# Designing an antibody Fv against a bacterial CENP-V/GFA protein

A glutamate on one strand of the target, a bacterial CENP-V/GFA domain-containing protein, met both chains of the starting antibody Fv. The site around it mixed other charged residues with nonpolar side chains.

Target sequence: MVEILKSTCHCGAVELALTVPDGLKNPRRCNCSICSRKGAVVASVKLENLEVVKGREFLTEYSFNTHTAKHYFCKVCGIYTHHRRRSDPSEYGVNIACIDGVLIEDYLDVECSDGRNAHPSDI

Starting Fv: VH: QITLKESGPTLVKPTQTLTLTCTFSGFSLEKEFGRMSWIRQPPGKALEWLASINRYNWKVNNPSLKSRLTVTKDTSKNQVVLTMTNMDPVDTATYYCARAKFMEEGRWTLDVWGQGTLVTVSS VL: DIQMTQSPSSLSTSVGDRVTITCRASQGIKNYLAWYQQKPGKAPKLLIYAADKLESGVASRFSGSGSGTDFTFTISSLQPEDVATYFCQQVFSYPYTFGQGTKLEIK

Folding the sequences together gives this model.
């Protein structure tokens, strides 16, 4: 009944299992400094519902300012896979483009969150 | 108060299939964040993690035993079941069920354990 | 698989002594390490998670330290009730593996 999605970076070194009891929640972009540069469509997943199945040794962590948000990238291929959300630390944001079967052209018209004004210290 | 109790046969012949049931009380896997795990300890040897299952049926097995292990749950009975095929005398061990709790940043640790049940595999 | 090697395999010491047990991982695991206590005839009990964080309700004489590959578990002043076997476990990558255990006894 509940769907479990497979997410991978480009090179396959990092694999996540995402449990999505309500489907991909709130697919969106964000206009804050780091999100603008990542350019990803992101969905929310509770911390308990994201599992690093393999490749934790290939995840590199980036954080800045308050170090509340933690952004994860595959250190082999550079792909952003997920991050610990600043605005809601009980959740991850996940890069939906890494999810098997997701076509990015189905998500061209998603809402853009106003992270620029919500986190002004992040320029 | 959370309790876990393992039940099943204490003697199994080689090649037979072992089925162990973990019955828990004081928490509900359906309602609470957590996962159930099976661990074994051969006499005089290190503990070995076997498998885990969460409330959404996400499962992971120890790769060294992968096709031999099946873990299932019955949330209405507060039970998790381990099935292990083709038993051999080297599988003689004390078998534990345990609850894994999310601590932080993907650190799942075994915060509540059952008392264990010794399973002997002998001709 | 990540191998966890504990040292010593057994230890006998006196009440009030400082106890140190080490755990070494075969590759870097950051701080993804837990310590467990198993008293004779009892179920294991979680003491320390994230290498150095004390589980709720655990006595403050227990502590942990380390990161990467080398980890230390310490009992600052041994009490009679601390007779047990102690295990480390890495939770960095599947399969989650345990050290072989250290049996602690009182002289």
């Amino acid at each position: 009944m509940v769907e479990i999605l497979k997410s991978t970076c480009h090179c396959g070194a990092v694999e996540l299992a995402l449990t999505v009891p309500d489907g991909l929640k709130n697919p969106r972009r964000c206009n804050c400094s780091i999100c603008s540069r990542k350019g990803a469509v992101v969905a929310s997943v509770k911390l308990e519902n994201l599992e690093v199945v393999k490749g934790r040794e290939f995840l590199t962590e980036y954080s800045f300012n308050t170090h509340t948000a933690k952004h994860y990238f595959c250190k082999v291929c550079g792909i952003y896979t997920h991050h610990r959300r600043r605005s809601d630390p009980s959740e991850y944001g996940v890069n939906i483009a890494c999810i098997d079967g997701v076509l990015i052209e189905d998500y061209l018209d998603v809402e853009c969150s106003d992270g620029r004004n919500a986190h002004p210290s992040d320029i | 108060q959370i309790t876990l109790k393992e039940s099943g046969p204490t003697l199994v012949k080689p090649t037979q299939t072992l089925t162990l049931t973990c019955t828990f009380s004081g928490f509900s896997l359906e309602k609470e964040f957590g996962r159930m795990s099976w661990i074994r300890q051969p006499p005089g040897k290190a503990l070995e993690w076997l498998a885990s299952i969460n409330r959404y049926n996400w499962k992971v097995n120890n790769p060294s035993l992968k096709s031999r292990l099946t873990v299932t749950k019955d949330t209405s009975k507060n039970q998790v079941v381990l099935t292990m095929t083709n038993m051999d005398p080297v599988d003689t061990a004390t078998y534990y069920c345990a609850r894994a709790k999310f601590m932080e940043e993907g650190r799942w640790t075994l915060d509540v354990w059952g008392q264990g049940t010794l399973v002997t595999v002998s001709s | 698989d990540i191998q966890m090697t504990q040292s010593p395999s057994s230890l006998s010491t006196s009440v009030g002594d400082r106890v140190t047990i080490t755990c070494r991982a075969s590759q870097g695991i950051k701080n993804y390490l837990a310590w467990y206590q198993q008293k004779p005839g009892k179920a294991p009990k979680l003491l320390i998670y994230a290498a150095d964080k004390l589980e709720s309700g655990v006595a403050s004489r227990f502590s942990g330290s380390g990161s990467g590959t080398d980890f230390t578990f310490t009992i600052s002043s041994l009490q009679p009730e601390d007779v047990a076997t102690y295990f480390c476990q890495q939770v960095f990558s599947y399969p989650y593996t345990f050290g072989q255990g250290t049996k602690l006894e009182i002289k």

Every structure and binding outcome here was computed, and none was measured. HC and LC mark the antibody's heavy and light chains, each numbered sequentially. Each design was built on and compared with the incumbent, the best design so far.

## The acidic patch at target E48 and E51

Design 1 combined HC F33W/LC Y94L. HC F33, in CDR-H1, had rested against target E48, while LC Y94, in CDR-L3, touched and hydrogen-bonded to the strand glutamate, target E51. The predicted binding outlook was strongly negative. No reliable complex emerged, so contacts could not show whether the bulkier ring, the missing hydroxyl or both mattered.

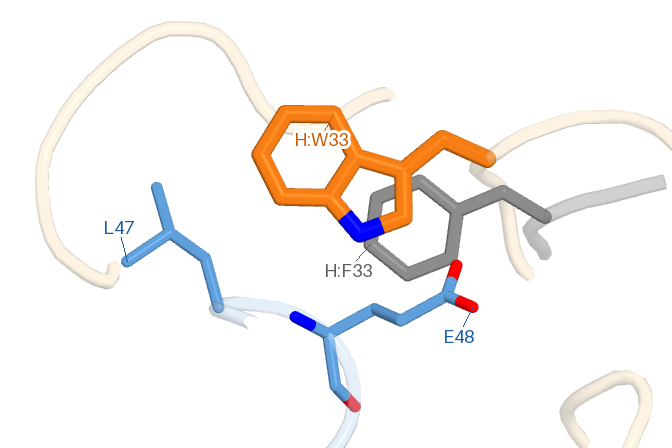
HC F33W is shown near target L47 and E48, with the old side chain gray, the new one orange and target residues blue. Throughout, dashed lines are the polar contacts of just the one model drawn; only those that persist from model to model count as bonds in the text.

Design 2 was HC F33A/E105P. HC F33 had lain against target E48. HC E105, in CDR-H3, had formed a salt bridge with target R84 and a hydrogen bond with target Y72, near the like-charged target E61. Placed in the incumbent, the pair left predicted binding about where it was, and was not kept. The alanine still reached target E48, as HC F102 now did, and the proline met target L47. This packing, or relief of repulsion, may have offset the lost polar bonds.

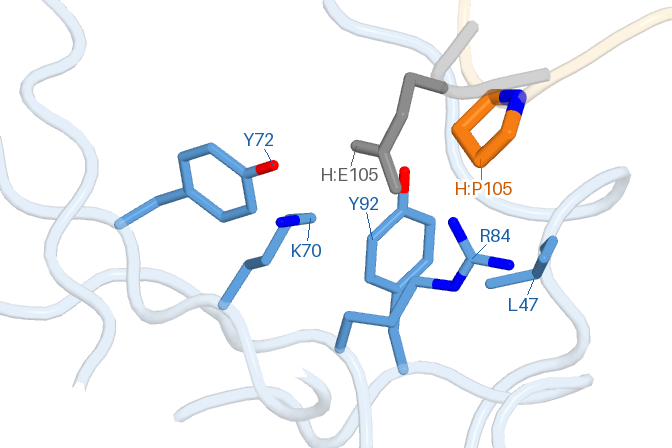
HC E105P is shown with target L47, K70, Y72, R84 and Y92.

Design 3 paired HC R35K/LC Y32V. HC R35 had formed a salt bridge with target E51, and LC Y32, in CDR-L1, had leaned on target R56. If these mutations were made, binding was expected to be poorer, so the start remained the incumbent. Lysine preserved the salt bridge, but valine made no lasting contact, and LC Y94 stopped packing against target E51. Valine was probably too short to replace a ring lying along an arginine.

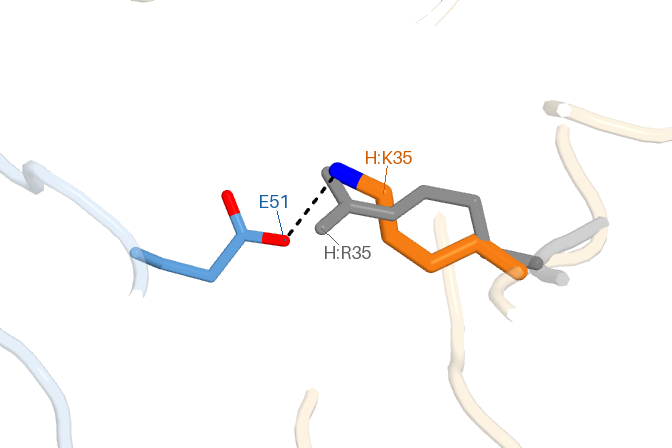
HC R35K is shown beside target E51.

Design 4 introduced HC F33E/N57D. HC F33 had contacted target E48, while HC N57, in CDR-H2, only grazed target I4. Relative to the incumbent, this Fv was predicted to be a better binder, and both mutations were carried forward. The aspartate remained marginal, the glutamate sat against the like-charged target E48, and HC R55 lost its salt bridge to that residue. These contacts did not explain the gain.

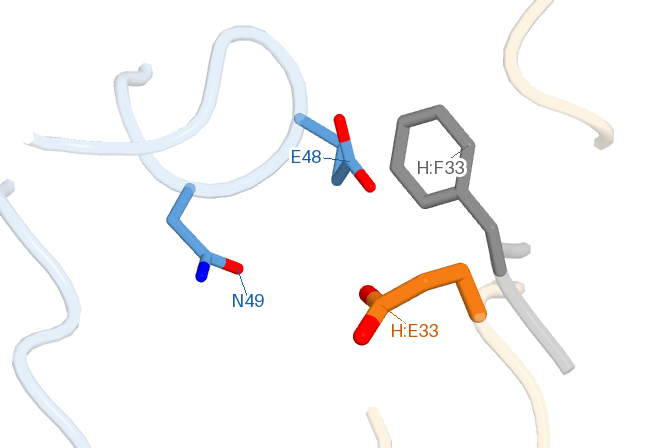
HC F33E is shown with target E48 and N49.

Design 5 was HC E33A/F102L. HC E33 had pressed its charge close to target E48, and HC F102 had covered target L47 and E48. For this pair, computed binding was higher, making it the incumbent. Alanine and leucine maintained the packing, and HC E105 settled against target Y72. Removing an acid from beside another acid plausibly helped, although leucine may also have fitted the helix better.

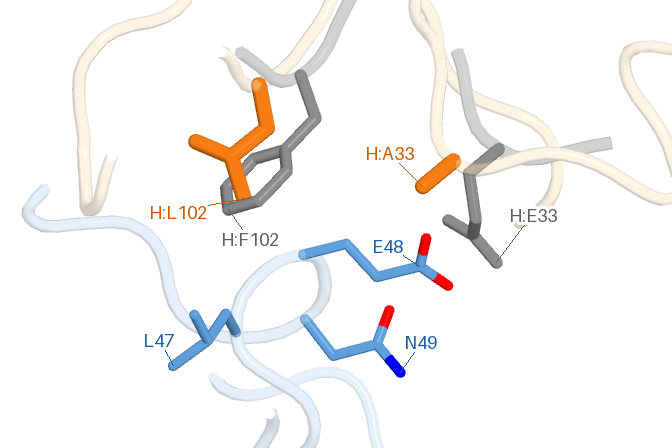
HC E33A/F102L is shown with target L47, E48 and N49.

## The flanking tyrosines and the strand between them

Design 6 combined HC Y56R/LC Y32T. HC Y56, in CDR-H2, had spread across target V2, T19 and P21, while LC Y32 packed against and hydrogen-bonded to target R56. In our computational screen, the pair was predicted to weaken binding greatly and was dropped. The complex could not be modelled with confidence, so the loss of both aromatic surfaces was only a possible cause.

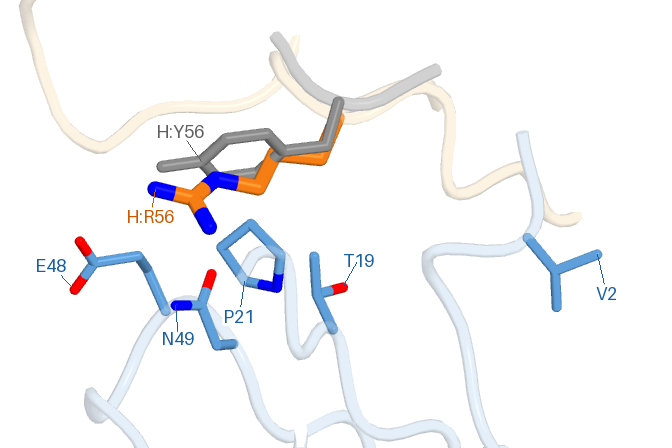
HC Y56R is shown with target V2, T19, P21, E48 and N49.

Design 7 paired HC R35K/LC Y96N. HC R35 had bridged to target E51, which LC Y96 only brushed. The predicted binding outlook was positive, and this became the incumbent. Lysine held the salt bridge, while asparagine had no stable target contact. HC W108 gained a hydrogen bond to target E51, HC W58 reached target A17, and HC E105 packed against target R84, though LC Y94 lost its packing on target E51.

The smaller side chains may have made room for their neighbours. HC R35K had also appeared in the poorer design 3, so its partner mutation or the background probably mattered.

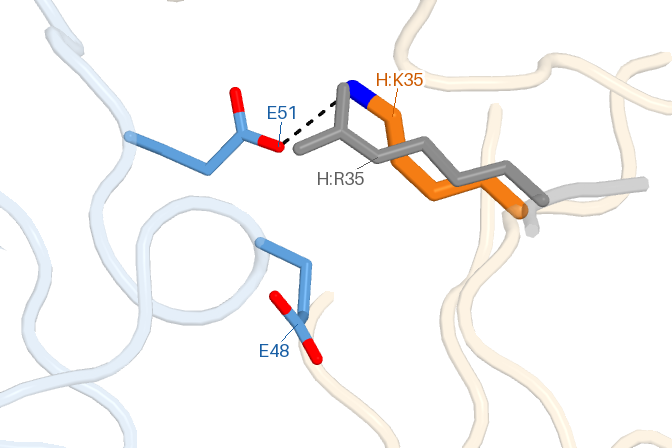
HC R35K is shown with target E48 and E51.

Design 8 was HC Y56F/LC Y94E. HC Y56 had covered target V2, T19 and P21, and LC Y94 had hydrogen-bonded to target E51. Placed in the incumbent, these mutations shifted predicted binding unfavorably and were not retained. Phenylalanine preserved the packing, whereas the glutamate replaced a hydrogen bond with a like charge beside target E51, the likelier liability. New contacts from HC W58 to target V53, HC E105 to target K70 and LC K30 to the target R56 backbone apparently did not compensate.

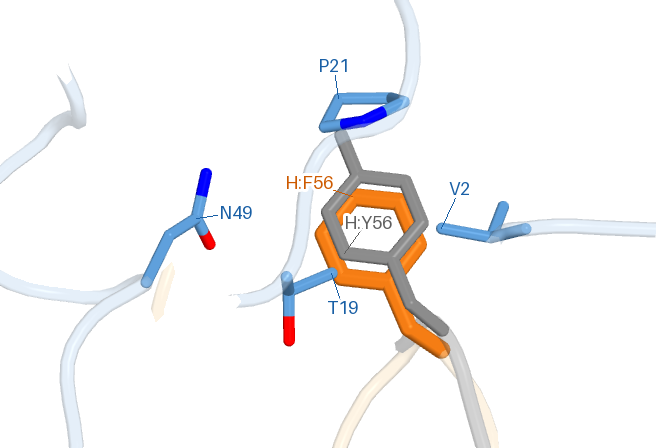
HC Y56F is shown with target V2, T19, P21 and N49.

Design 9 introduced LC Y32R/Y94H, replacing the ring against target R56 and the hydrogen-bond partner of target E51. With both made, binding was expected to be far poorer, and the incumbent stood. No dependable binding arrangement was found. Repulsion between the new arginine and target R56 was conceivable, but there were no contacts to check.

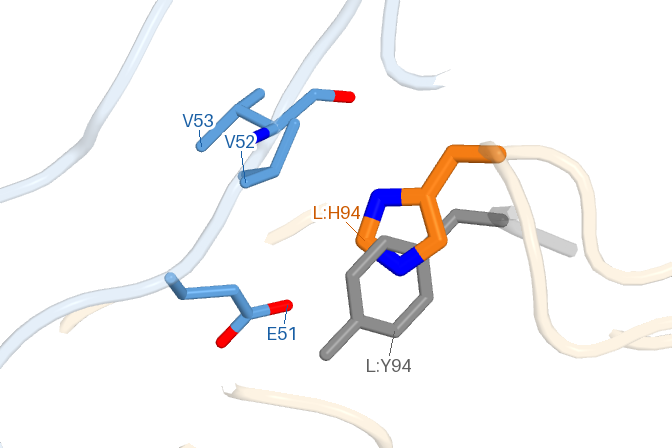
LC Y94H is shown with target E51, V52 and V53.

Design 10 was HC Y56R/G106A. HC Y56 had lain over target V2, T19 and P21, while HC G106 scarcely reached target R56 and Y92. Relative to the incumbent, the Fv was modelled as a much poorer binder and was set aside. Arginine lost target V2, and alanine added no real contact. HC L102 also left target E48, and HC W108 lost its hydrogen bond to target E51. A flexible, charged side chain probably suited this largely nonpolar patch badly, though replacing glycine could also have strained CDR-H3.

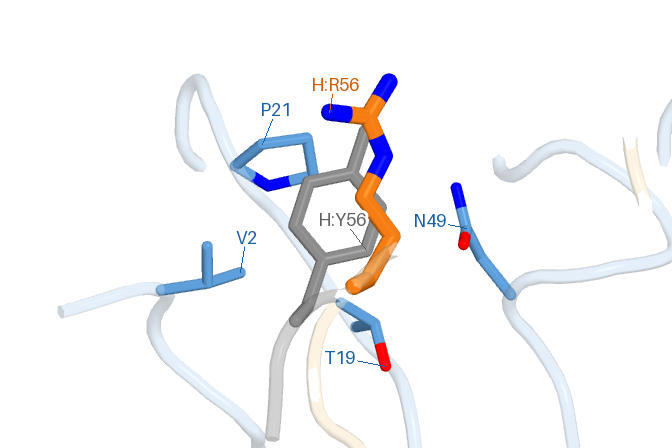
HC Y56R is shown with target V2, T19, P21 and N49.

Design 11 combined HC Y56P/LC Y94H, changing the ring over target V2, T19 and P21 and the tyrosine bonded to target E51. For this pair, predicted binding was much lower, and neither mutation was kept. Proline no longer reached target P21, and histidine only skimmed target E51. Both were probably too short, and proline may also have distorted CDR-H2.

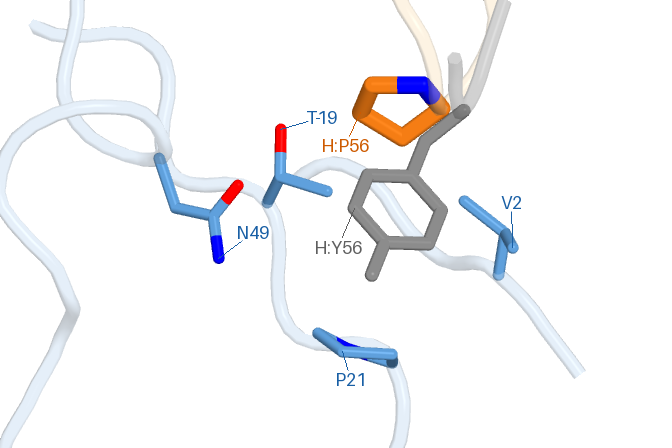
HC Y56P is shown with target V2, T19, P21 and N49.

Design 12 was HC K35Q/W58Y. HC K35 had formed the salt bridge to target E51, and HC W58 had rested on target I4, A17 and E51. Our screen predicted that the pair would weaken binding sharply, leaving the incumbent in place. Tyrosine touched the same residues, while glutamine offered only a neutral hydrogen bond. Losing the charge pair was a likely cause, although the smaller ring may have contributed.

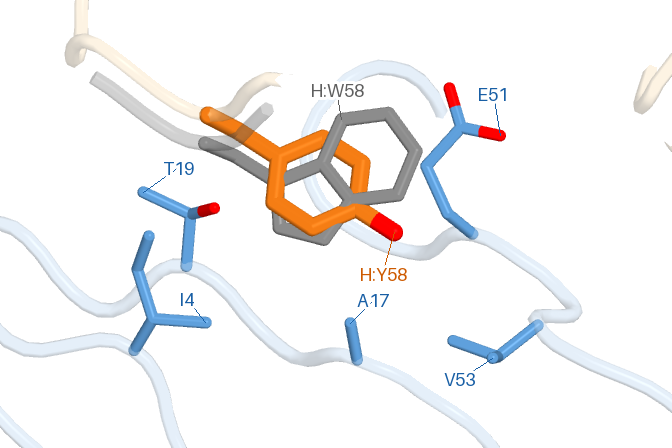
HC W58Y is shown with target I4, A17, T19, E51 and V53.

## The helix at target R56

Design 13 introduced LC Y32N/F92Y. Both original rings had lain against target R56, and LC F92 also made a backbone hydrogen bond to it and touched target E57. The computed binding outlook was strongly negative, so the pair was dropped. Asparagine made no persistent contact, and tyrosine retained only the packing on target R56. A looser hold on this helix probably outweighed new contacts from HC Y56 to target N49 and HC E105 to target K70.

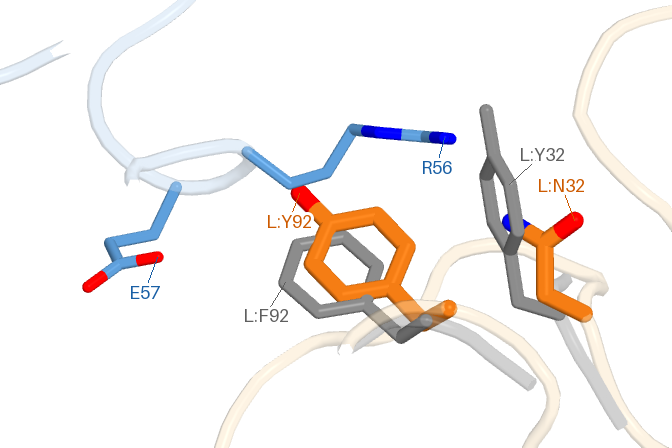
LC Y32N/F92Y is shown with target R56 and E57.

Design 14 paired HC G106Q/LC Y32S. HC G106 had lightly touched target R56 and Y92, and LC Y32 had packed along target R56. Placed in the incumbent, the pair shifted modelled binding unfavorably and was not adopted.

Glutamine hydrogen-bonded to the backbone of target L50 and V52 and packed against target V52 and R56. Its own backbone, the new serine and the LC V91 backbone all bonded to target R56, and HC E105 bridged to target K70. However, HC R107 now lay near the like-charged target R56. That repulsion, the missing ring or the cost of burying polar groups may have outweighed the added bonds.

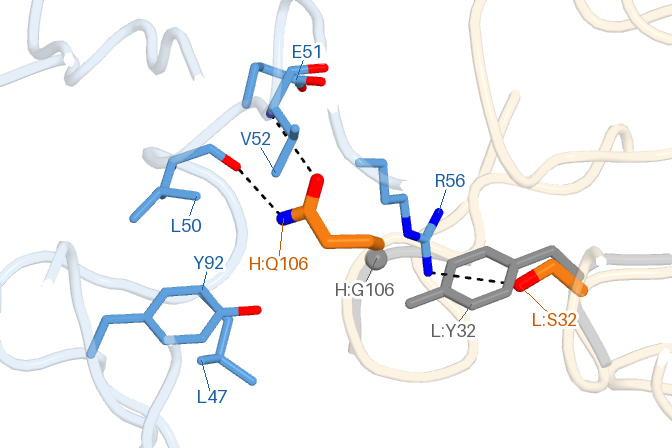
HC G106Q/LC Y32S is shown with target L47, L50, E51, V52, R56 and Y92.

## The whole interface

Design 7 was the best overall, with a confidently modelled interface and far better predicted binding than the start. It carried HC F33A/R35K/N57D/F102L and LC Y96N.

Final Fv: VH: QITLKESGPTLVKPTQTLTLTCTFSGFSLEKEAGKMSWIRQPPGKALEWLASINRYDWKVNNPSLKSRLTVTKDTSKNQVVLTMTNMDPVDTATYYCARAKLMEEGRWTLDVWGQGTLVTVSS VL: DIQMTQSPSSLSTSVGDRVTITCRASQGIKNYLAWYQQKPGKAPKLLIYAADKLESGVASRFSGSGSGTDFTFTISSLQPEDVATYFCQQVFSYPNTFGQGTKLEIK

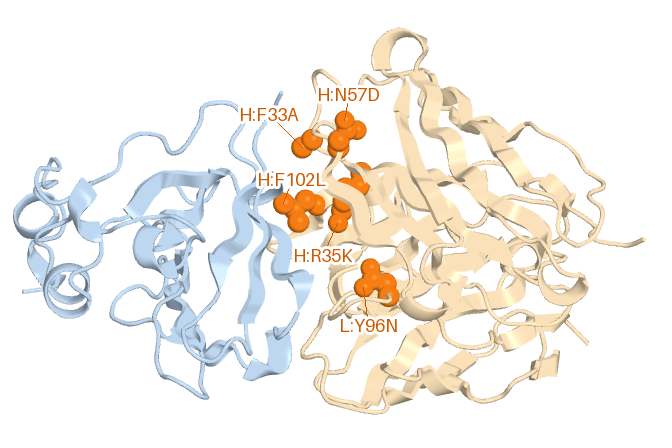
The final complex is shown with the target pale blue, the binder pale orange and side chains that differ from the start as orange spheres.

The predictions favored surrounding target E51 with a positive charge at HC 35 and hydrogen-bond donors at LC Y94 and HC W108. On either side they favored aromatic rings: HC Y56 over target V2, T19 and P21, HC W58 over target I4 and A17, and LC Y32 and F92 against target R56. Near target L47 and E48, the preferred combination was modest in size and nonpolar, with alanine at HC 33 and leucine at HC 102. HC E105 paired with target R84, although an early design without it fared comparably.

The predictions argued against an acid at LC 94, a neutral residue at HC 35, arginine or proline at HC 56, and every tested replacement of LC Y32 or Y94. Because mutations came in pairs, these single-position preferences remained inferences. Overall, the predictions favored keeping the aromatic packing and the charge pair at target E51 over trading them for hydrogen bonds.